The target was the probable endopeptidase p60 from Listeria.

Target sequence: MTTYKAKTFSNLNKEAKKYLGAKYKYGARGPKSFDCSGYTGYVYEKSVNKKLPRSAKQQYKSAKKVKKANLKKGDLVFFNYGSGIAHVGIYVGSGEMINAENSGVKYSKISSGYWKKYIAGYGRVAELK

Starting nanobody, numbered sequentially along its chain: QVQLVETGGGLVQPGGSLRLSCTASGFTVNLRVMTWYRQAPGKQRELVAVIPAKTNNTNYTDSVRGRFTISRDNTKNMVYLQMNSLKPEDTAVYYCNVFRYSSWGQGTQVTVSS

Predicted complex (target, then binder):
Amino acid sequence: MTTYKAKTFSNLNKEAKKYLGAKYKYGARGPKSFDCSGYTGYVYEKSVNKKLPRSAKQQYKSAKKVKKANLKKGDLVFFNYGSGIAHVGIYVGSGEMINAENSGVKYSKISSGYWKKYIAGYGRVAELK
Amino acid sequence: QVQLVETGGGLVQPGGSLRLSCTASGFTVNLRVMTWYRQAPGKQRELVAVIPAKTNNTNYTDSVRGRFTISRDNTKNMVYLQMNSLKPEDTAVYYCNVFRYSSWGQGTQVTVSS
Repeated sequence: MTTYKAKTFSNLNKEAKKYLGAKYKYGARGPKSFDCSGYTGYVYEKSVNKKLPRSAKQQYKSAKKVKKANLKKGDLVFFNYGSGIAHVGIYVGSGEMINAENSGVKYSKISSGYWKKYIAGYGRVAELK
Repeated sequence: QVQLVETGGGLVQPGGSLRLSCTASGFTVNLRVMTWYRQAPGKQRELVAVIPAKTNNTNYTDSVRGRFTISRDNTKNMVYLQMNSLKPEDTAVYYCNVFRYSSWGQGTQVTVSS
């Protein structure tokens, strides 16, 4: 029996918020701990039944590229520190993402501050209502 | 075995300066993205500063930009956080870390009080 999961940002966001405060662990795919792409992959799979590639780099390569002007809640935000795509989070509106980084799963500003400088692009991996 | 040891914290008056040090072993700091975080009482750890591998393309959280400088000394395999114009709001335990490691040291306490 297949459980219906509406492909909405609301359902994605509900799942994403369940893990606020979860510890970061390199290689982890949830639900107890996550790395950045393990978190995005887990949230998308559990909320809207969309499997994502394992690494942030592969997620970027496979995503439909989105210009900042067309950014929507649920889109992925990708980061490059100088040696390729190294980090990913989920855009949740108001210049914020939710992401798993060294200090855990948390909201992070992307419209200013630390993360903004390293934004490499945006990607859409599912059409959400 | 990766180890990161933070030192240099202390009590300082507003407007004062401190330099924090992060002694690294088990890896080469110049080849990794190195970071400083801080945690104030009752708050989550927040990212403060980053220095990417092999470059000085550094960045900072908005509240410390222009006052704090992250740097590294490759000959000593160390990372520094120079903190100037300190404010009471900078009071926190400061931690260094390396990108993709989930382990945390004890940190070093910085207290800014008149």

The structures here were modeled rather than measured, so every effect on binding is a prediction too.

The first variant made the substitution N97S in CDR3, where Asn97 only grazed the target's Asn102. When it was introduced into the starting nanobody, predicted binding improved. Ser97 formed a hydrogen bond with Asn102, probably because its short side chain placed a hydroxyl at a suitable distance. This variant became the parent, the best design so far and the base for further substitutions.

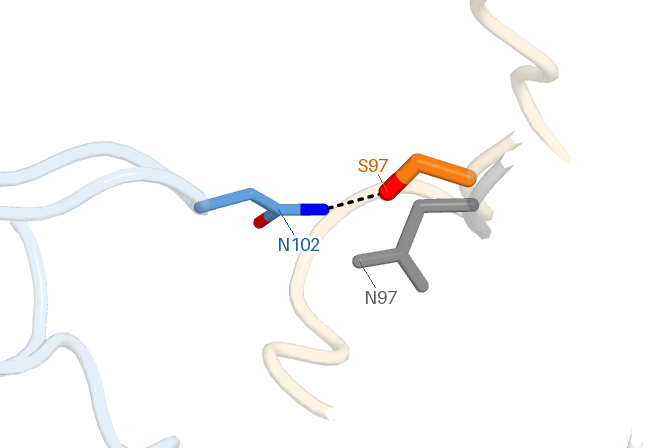
N97S beside the target's Asn102, with the old side chain in gray, the new one in orange and target residues in blue. The close-ups each come from a single predicted structure, whose polar contacts are dashed; a bond that most other predictions lack is treated as absent in the text.

Next came V50P in CDR2 with F99I and R100F in CDR3. On the target, Val50 lay against Tyr114 and Tyr118, Phe99 against Tyr81 and Ala86, and Arg100 against Tyr26 while hydrogen bonding to Ala86 and Asn102. Carrying all three, the nanobody was predicted to bind far more weakly than the parent. It had no reliable modeled position on the target, so no contacts could point to a culprit.

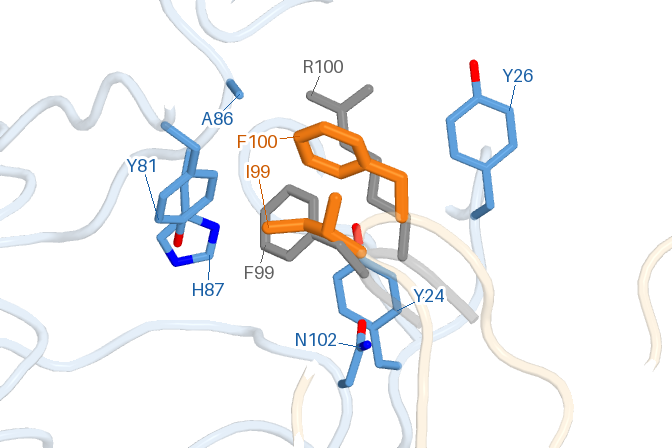
R100F and F99I with the target's Tyr26, Tyr81, Ala86 and Asn102.

Another variant combined V33A, N59F and F99Y. Val33 in CDR1 shared the target's Tyr81 with Phe99, while Asn59 in CDR2 hydrogen bonded to the backbone of the target's Gly113 and Tyr114. With these substitutions, expected affinity fell sharply. Again the model could not place the nanobody with confidence. Phenylalanine cannot make asparagine's side-chain hydrogen bonds, though the other changes may have mattered as much.

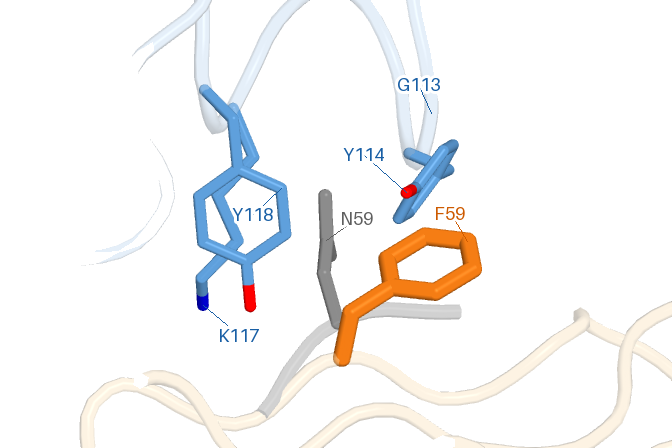
N59F with the target's Gly113, Tyr114, Lys117 and Tyr118.

Y101H changed a CDR3 residue that held the target's Asn102 through a backbone hydrogen bond. Introducing it into the parent weakened predicted binding. His101 kept the same bond, so the contacts did not explain the loss.

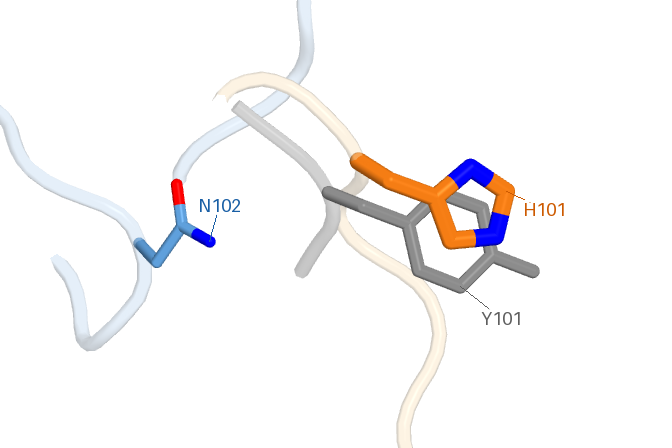
Y101H beside the target's Asn102.

P52M replaced a CDR2 proline that rested against the target's Tyr81 and Tyr118. With methionine there, the nanobody was modeled as a much weaker binder. No convincing bound arrangement emerged. A long, flexible side chain may have fitted those rings less well than compact proline, or let the loop change shape.

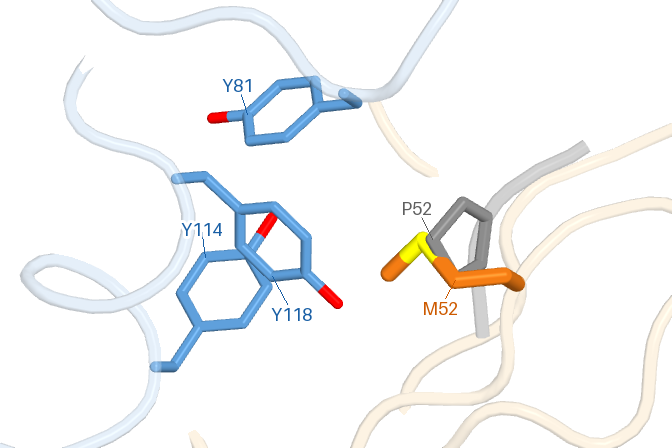
P52M with the target's Tyr81, Tyr114 and Tyr118.

R100G removed the side chain that leaned on the target's Tyr26 and hydrogen bonded to the backbone of Ala86. Predicted affinity decreased. Gly100 kept a backbone bond to the target's Asn102 and added one to Tyr24, but the Tyr26 and Ala86 contacts vanished, as did the bonds from the nanobody's Asp62 to the target's Ser112 and Gly113. Arginine's reach apparently offered more than the backbone could replace.

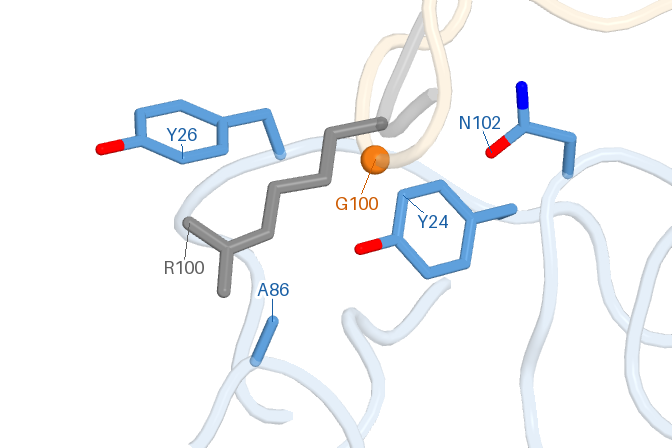
R100G with the target's Tyr24, Tyr26, Ala86 and Asn102.

V33I, S97A and S102N were tried together. Val33 touched the target's Tyr81, Ser97 bonded to its Asn102, and Ser102 in CDR3 sat against its Tyr24 and bonded to that residue's backbone. When the trio entered the parent, predicted binding weakened greatly. The model gave no trustworthy complex. Alanine lacks the hydroxyl that Ser97 had used, but its effect could not be separated from the others.

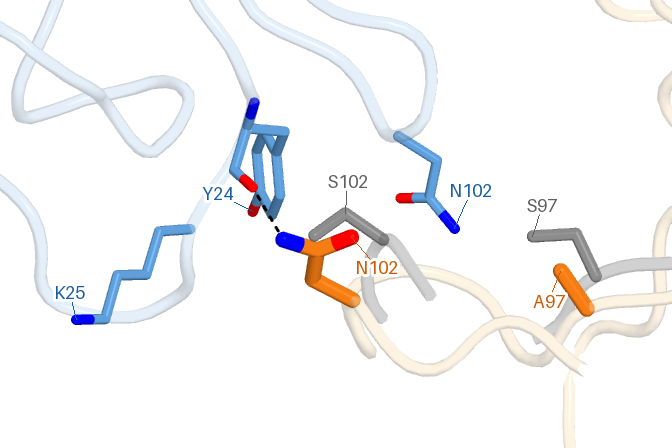
S102N and S97A with the target's Tyr24, Lys25 and Asn102.

The next variant joined T35D, P52L and Y101H. Thr35 in CDR1 just brushed the target's Tyr114, Pro52 met Tyr81 and Tyr118, and Tyr101 made its backbone bond to Asn102. Carrying these, the nanobody was predicted to be a stronger binder, and it became the parent. Asp35 hydrogen bonded to Tyr114, a natural pairing of carboxylate and tyrosine, while Leu52 and His101 preserved their predecessors' contacts. Since Y101H alone had hurt, the gain probably involved T35D, P52L or both.

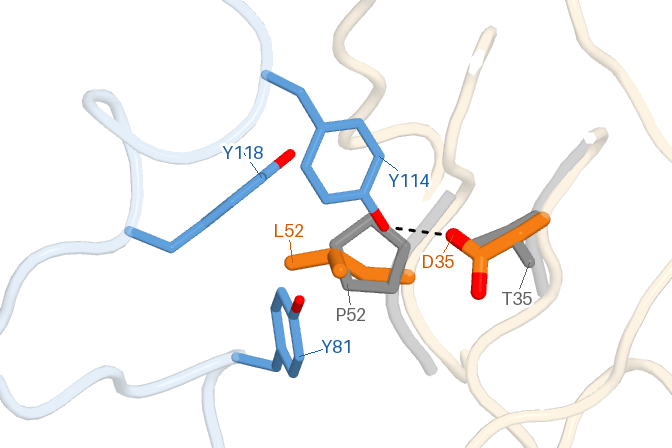
P52L and T35D with the target's Tyr81, Tyr114 and Tyr118.

L52P then restored the proline, alongside F99Y. Leu52 had touched the target's Tyr81 and Tyr118, and Phe99 its Tyr81 and Ala86. With this pair, expected affinity rose, making a new parent. Pro52 met the same tyrosines, and the nanobody's Asn57 and Asn59 regained backbone bonds to Tyr118 that the previous step had lost. Tyr99 left Tyr81 but bonded to the backbone of Ala86, taking over from Arg100. Either the restored loop or the added hydroxyl could have helped.

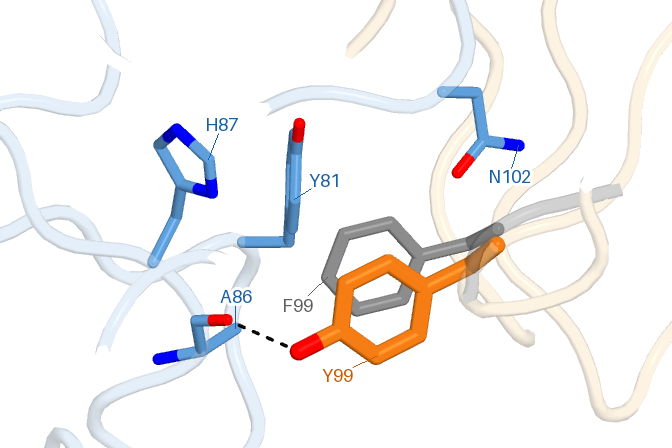
F99Y with the target's Tyr81, Ala86, His87 and Asn102.

N57D, R100L and H101F followed. Asn57 in CDR2 hydrogen bonded to the target's Lys117, Arg100 both touched and bonded to Tyr26, and His101 held Asn102 through its backbone. Once they were introduced, modeled binding became much weaker. Asp57 formed a salt bridge with Lys117 and Phe101 kept the backbone bond, while Leu100 stayed against Tyr26 without bonding to it. The new charge pair, perhaps worth little if exposed to water, evidently did not offset the losses.

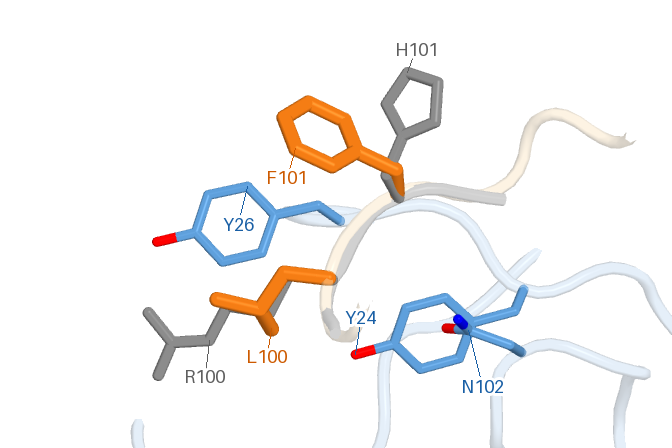
R100L and H101F with the target's Tyr24, Tyr26 and Asn102.

D35I, Y99M and H101T altered residues that hydrogen bonded to the target's Tyr114, Ala86 and Asn102, respectively. So equipped, the nanobody was expected to bind far less tightly than the parent. All of those bonds disappeared. Met99 settled against the target's Tyr81, Ile35 only skimmed Asn102, and Thr101 made faint contact with Tyr24 and Asn102. Trading polar contacts for such loose ones was a likely cause.

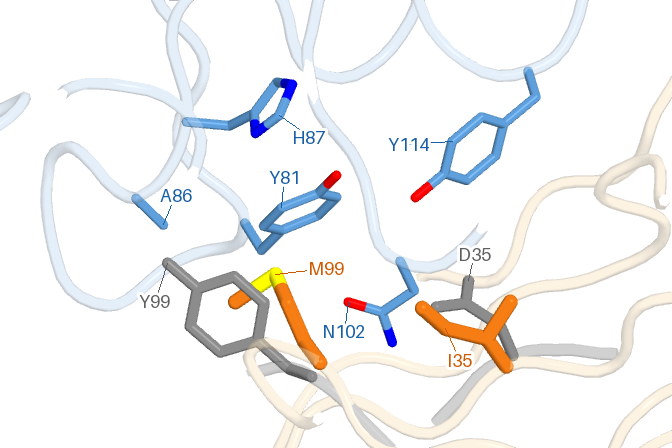
Y99M and D35I with the target's Tyr81, Ala86, Asn102 and Tyr114.

S97T and R100S changed the serine bonded to the target's Asn102 and the arginine bonded to its Tyr26. Predicted affinity went down. Thr97 hardly reached Asn102 despite keeping a hydroxyl, perhaps because its extra methyl group turned it away. Ser100 gave up Tyr26 for bonds to Tyr24 and Asn102. The nanobody's Tyr99 gained contacts with the target's Tyr81 and His87, apparently too little to compensate.

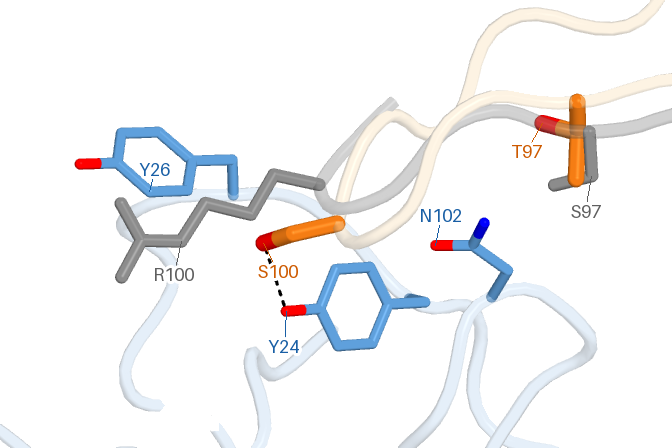
R100S and S97T with the target's Tyr24, Tyr26 and Asn102.

D35T and Y99F reversed earlier substitutions and came with V50G. On the target, Asp35 bonded to Tyr114, Tyr99 bonded to Ala86, and Val50 nestled among Tyr81, Tyr114 and Tyr118. When these went into the parent, predicted binding improved, and the variant took its place. Thr35 and Gly50 made only slight contact, Phe99 returned to Tyr81, Arg100 bonded to Ala86 again, and the framework's Arg65 bonded to the backbone of the target's Gly113.

This design differed from the earlier Y101H variant only by V50G, so glycine accounted for its advantage over that variant. Removing the side chain may have let the target's Tyr114 loop settle more comfortably.

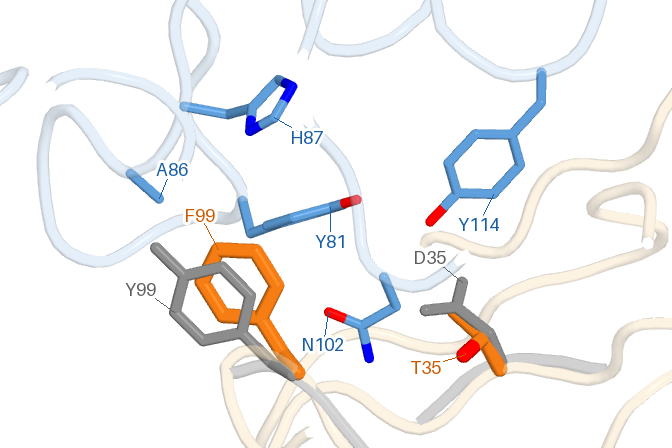
Y99F and D35T with the target's Tyr81, Ala86 and Tyr114.

P52V, F99H and H101S came next. Pro52 lay against the target's Tyr81 and Tyr118, Phe99 against Tyr81 and Ala86, and His101 now scarcely met Asn102. Carrying them, the nanobody was a much weaker binder in the prediction. His99 kept both neighbors and Ser101 made a backbone bond to Asn102, but Val52 lost Tyr118, as did the backbones of the nanobody's Asn57 and Asn59. A shifted CDR2 or the more polar ring at position 99 may have been responsible.

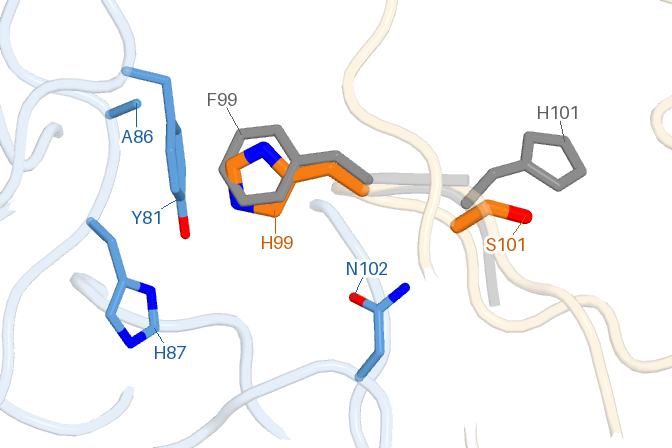
F99H and H101S with the target's Tyr81, Ala86 and Asn102.

V33S put a small polar side chain where valine had touched the target's Tyr81. Expected affinity dropped steeply. The model no longer settled on a dependable complex, suggesting that this modest hydrophobic contact mattered. Alanine and isoleucine had also appeared here in poorly placed variants, though with other substitutions.

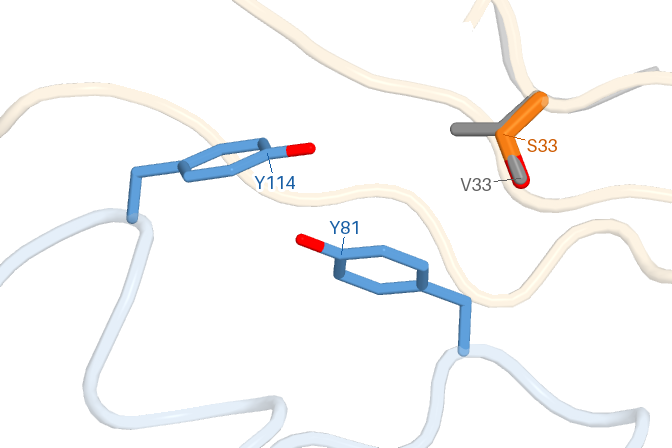
V33S with the target's Tyr81 and Tyr114.

T35F and S102N replaced a threonine at the fringe of the target's Tyr114 and a serine against its Tyr24. Introducing them weakened predicted binding. Phe35 reached Tyr81 and Tyr114, and the nanobody's new Asn102 met the target's Lys25 instead of Tyr24. Meanwhile, the nanobody's Asn59 and Tyr60 lost bonds to the backbone of Gly113 and Tyr114, respectively. The bulky ring may have nudged that target loop away.

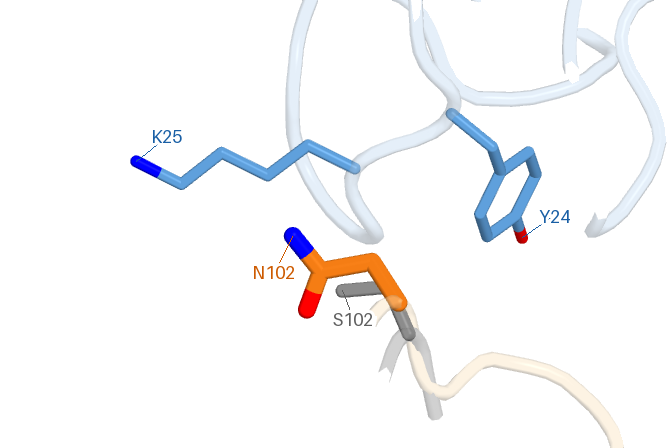
S102N with the target's Tyr24 and Lys25.

P52M returned with S97D and F99L. On the target, Pro52 touched Tyr81 and Tyr118, Ser97 bonded to Asn102, and Phe99 spanned Tyr81 and Ala86. With all three, the nanobody was predicted to bind much more weakly. Met52 and Asp97 kept those partners, but Leu99 lost Ala86. The nanobody's Leu47, Asn57 and Asn59 also lost contacts with the target's Trp115, Tyr118 and Gly113. Methionine may have disturbed CDR2, consistent with its poor showing alone.

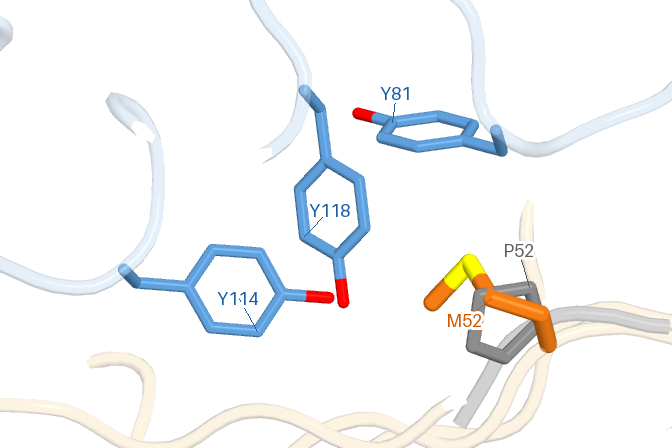
P52M with the target's Tyr81, Tyr114 and Tyr118.

N57E and R100L changed the asparagine bonded to the target's Lys117 and the arginine bridging its Tyr26 and Ala86. Modeled affinity decreased greatly. Glu57 made a salt bridge with Lys117, while Leu100 moved to the target's Tyr24, His87, Glu101 and Asn102. The nanobody's Phe99 lost Ala86, and its Asn59 and Tyr60 lost bonds to Gly113 and Tyr114. The new contacts seemed to come at the expense of the original fit.

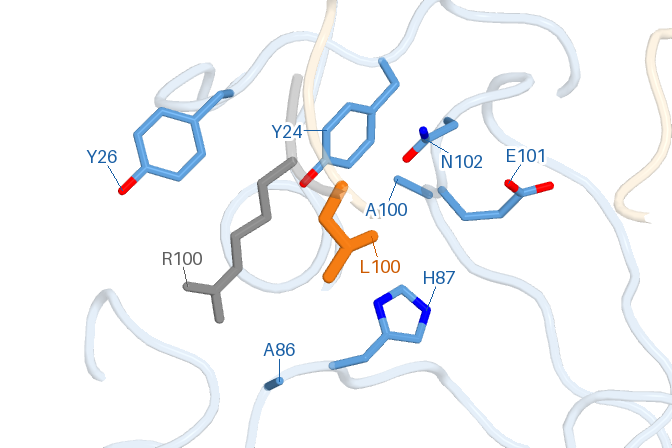
R100L with the target's Tyr24, Tyr26, Ala86, His87, Glu101 and Asn102.

The best design overall came from the D35T, V50G and Y99F variant. It differed from the start by V50G, N97S and Y101H, and was predicted to bind far better, with a confidently modeled interface.

Final sequence: QVQLVETGGGLVQPGGSLRLSCTASGFTVNLRVMTWYRQAPGKQRELVAGIPAKTNNTNYTDSVRGRFTISRDNTKNMVYLQMNSLKPEDTAVYYCSVFRHSSWGQGTQVTVSS

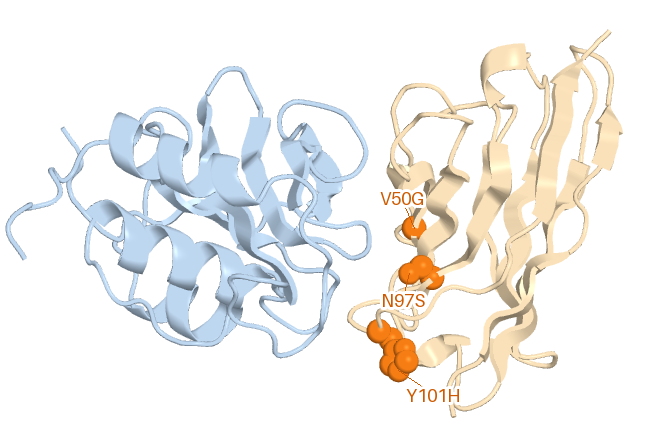
The whole final complex, with the target in pale blue, the nanobody in pale orange and side chains that differ from the start as orange spheres.

For this target, the predictions favored hydrophobic contact around its Tyr81 and Tyr118, supplied by Val33, a compact Pro52 and an aromatic ring at position 99, with room left by Gly50. The target's Asn102 suited the small hydroxyl side chain of Ser97, and its Tyr26 and Ala86 suited the long, polar Arg100. His101 came along without evidence of a benefit of its own.

The target's stretch from Ser112 to Tyr118 was held largely by hydrogen bonds from the nanobody's Asn57, Thr58, Asn59, Tyr60, Asp62 and Arg65. The framework's Tyr37, Arg45, Leu47 and Trp104 also contributed contacts but were never varied.

The predictions argued most directly against serine at position 33, methionine at 52 and glycine at 100. Large hydrophobic residues at 35, acids at 57 and non-aromatic residues at 99 appeared only in combinations predicted to be weaker, so the case against them was less certain. Above all, the models favored preserving the existing fit, since an added salt bridge or a larger contact patch did not by itself make a better design.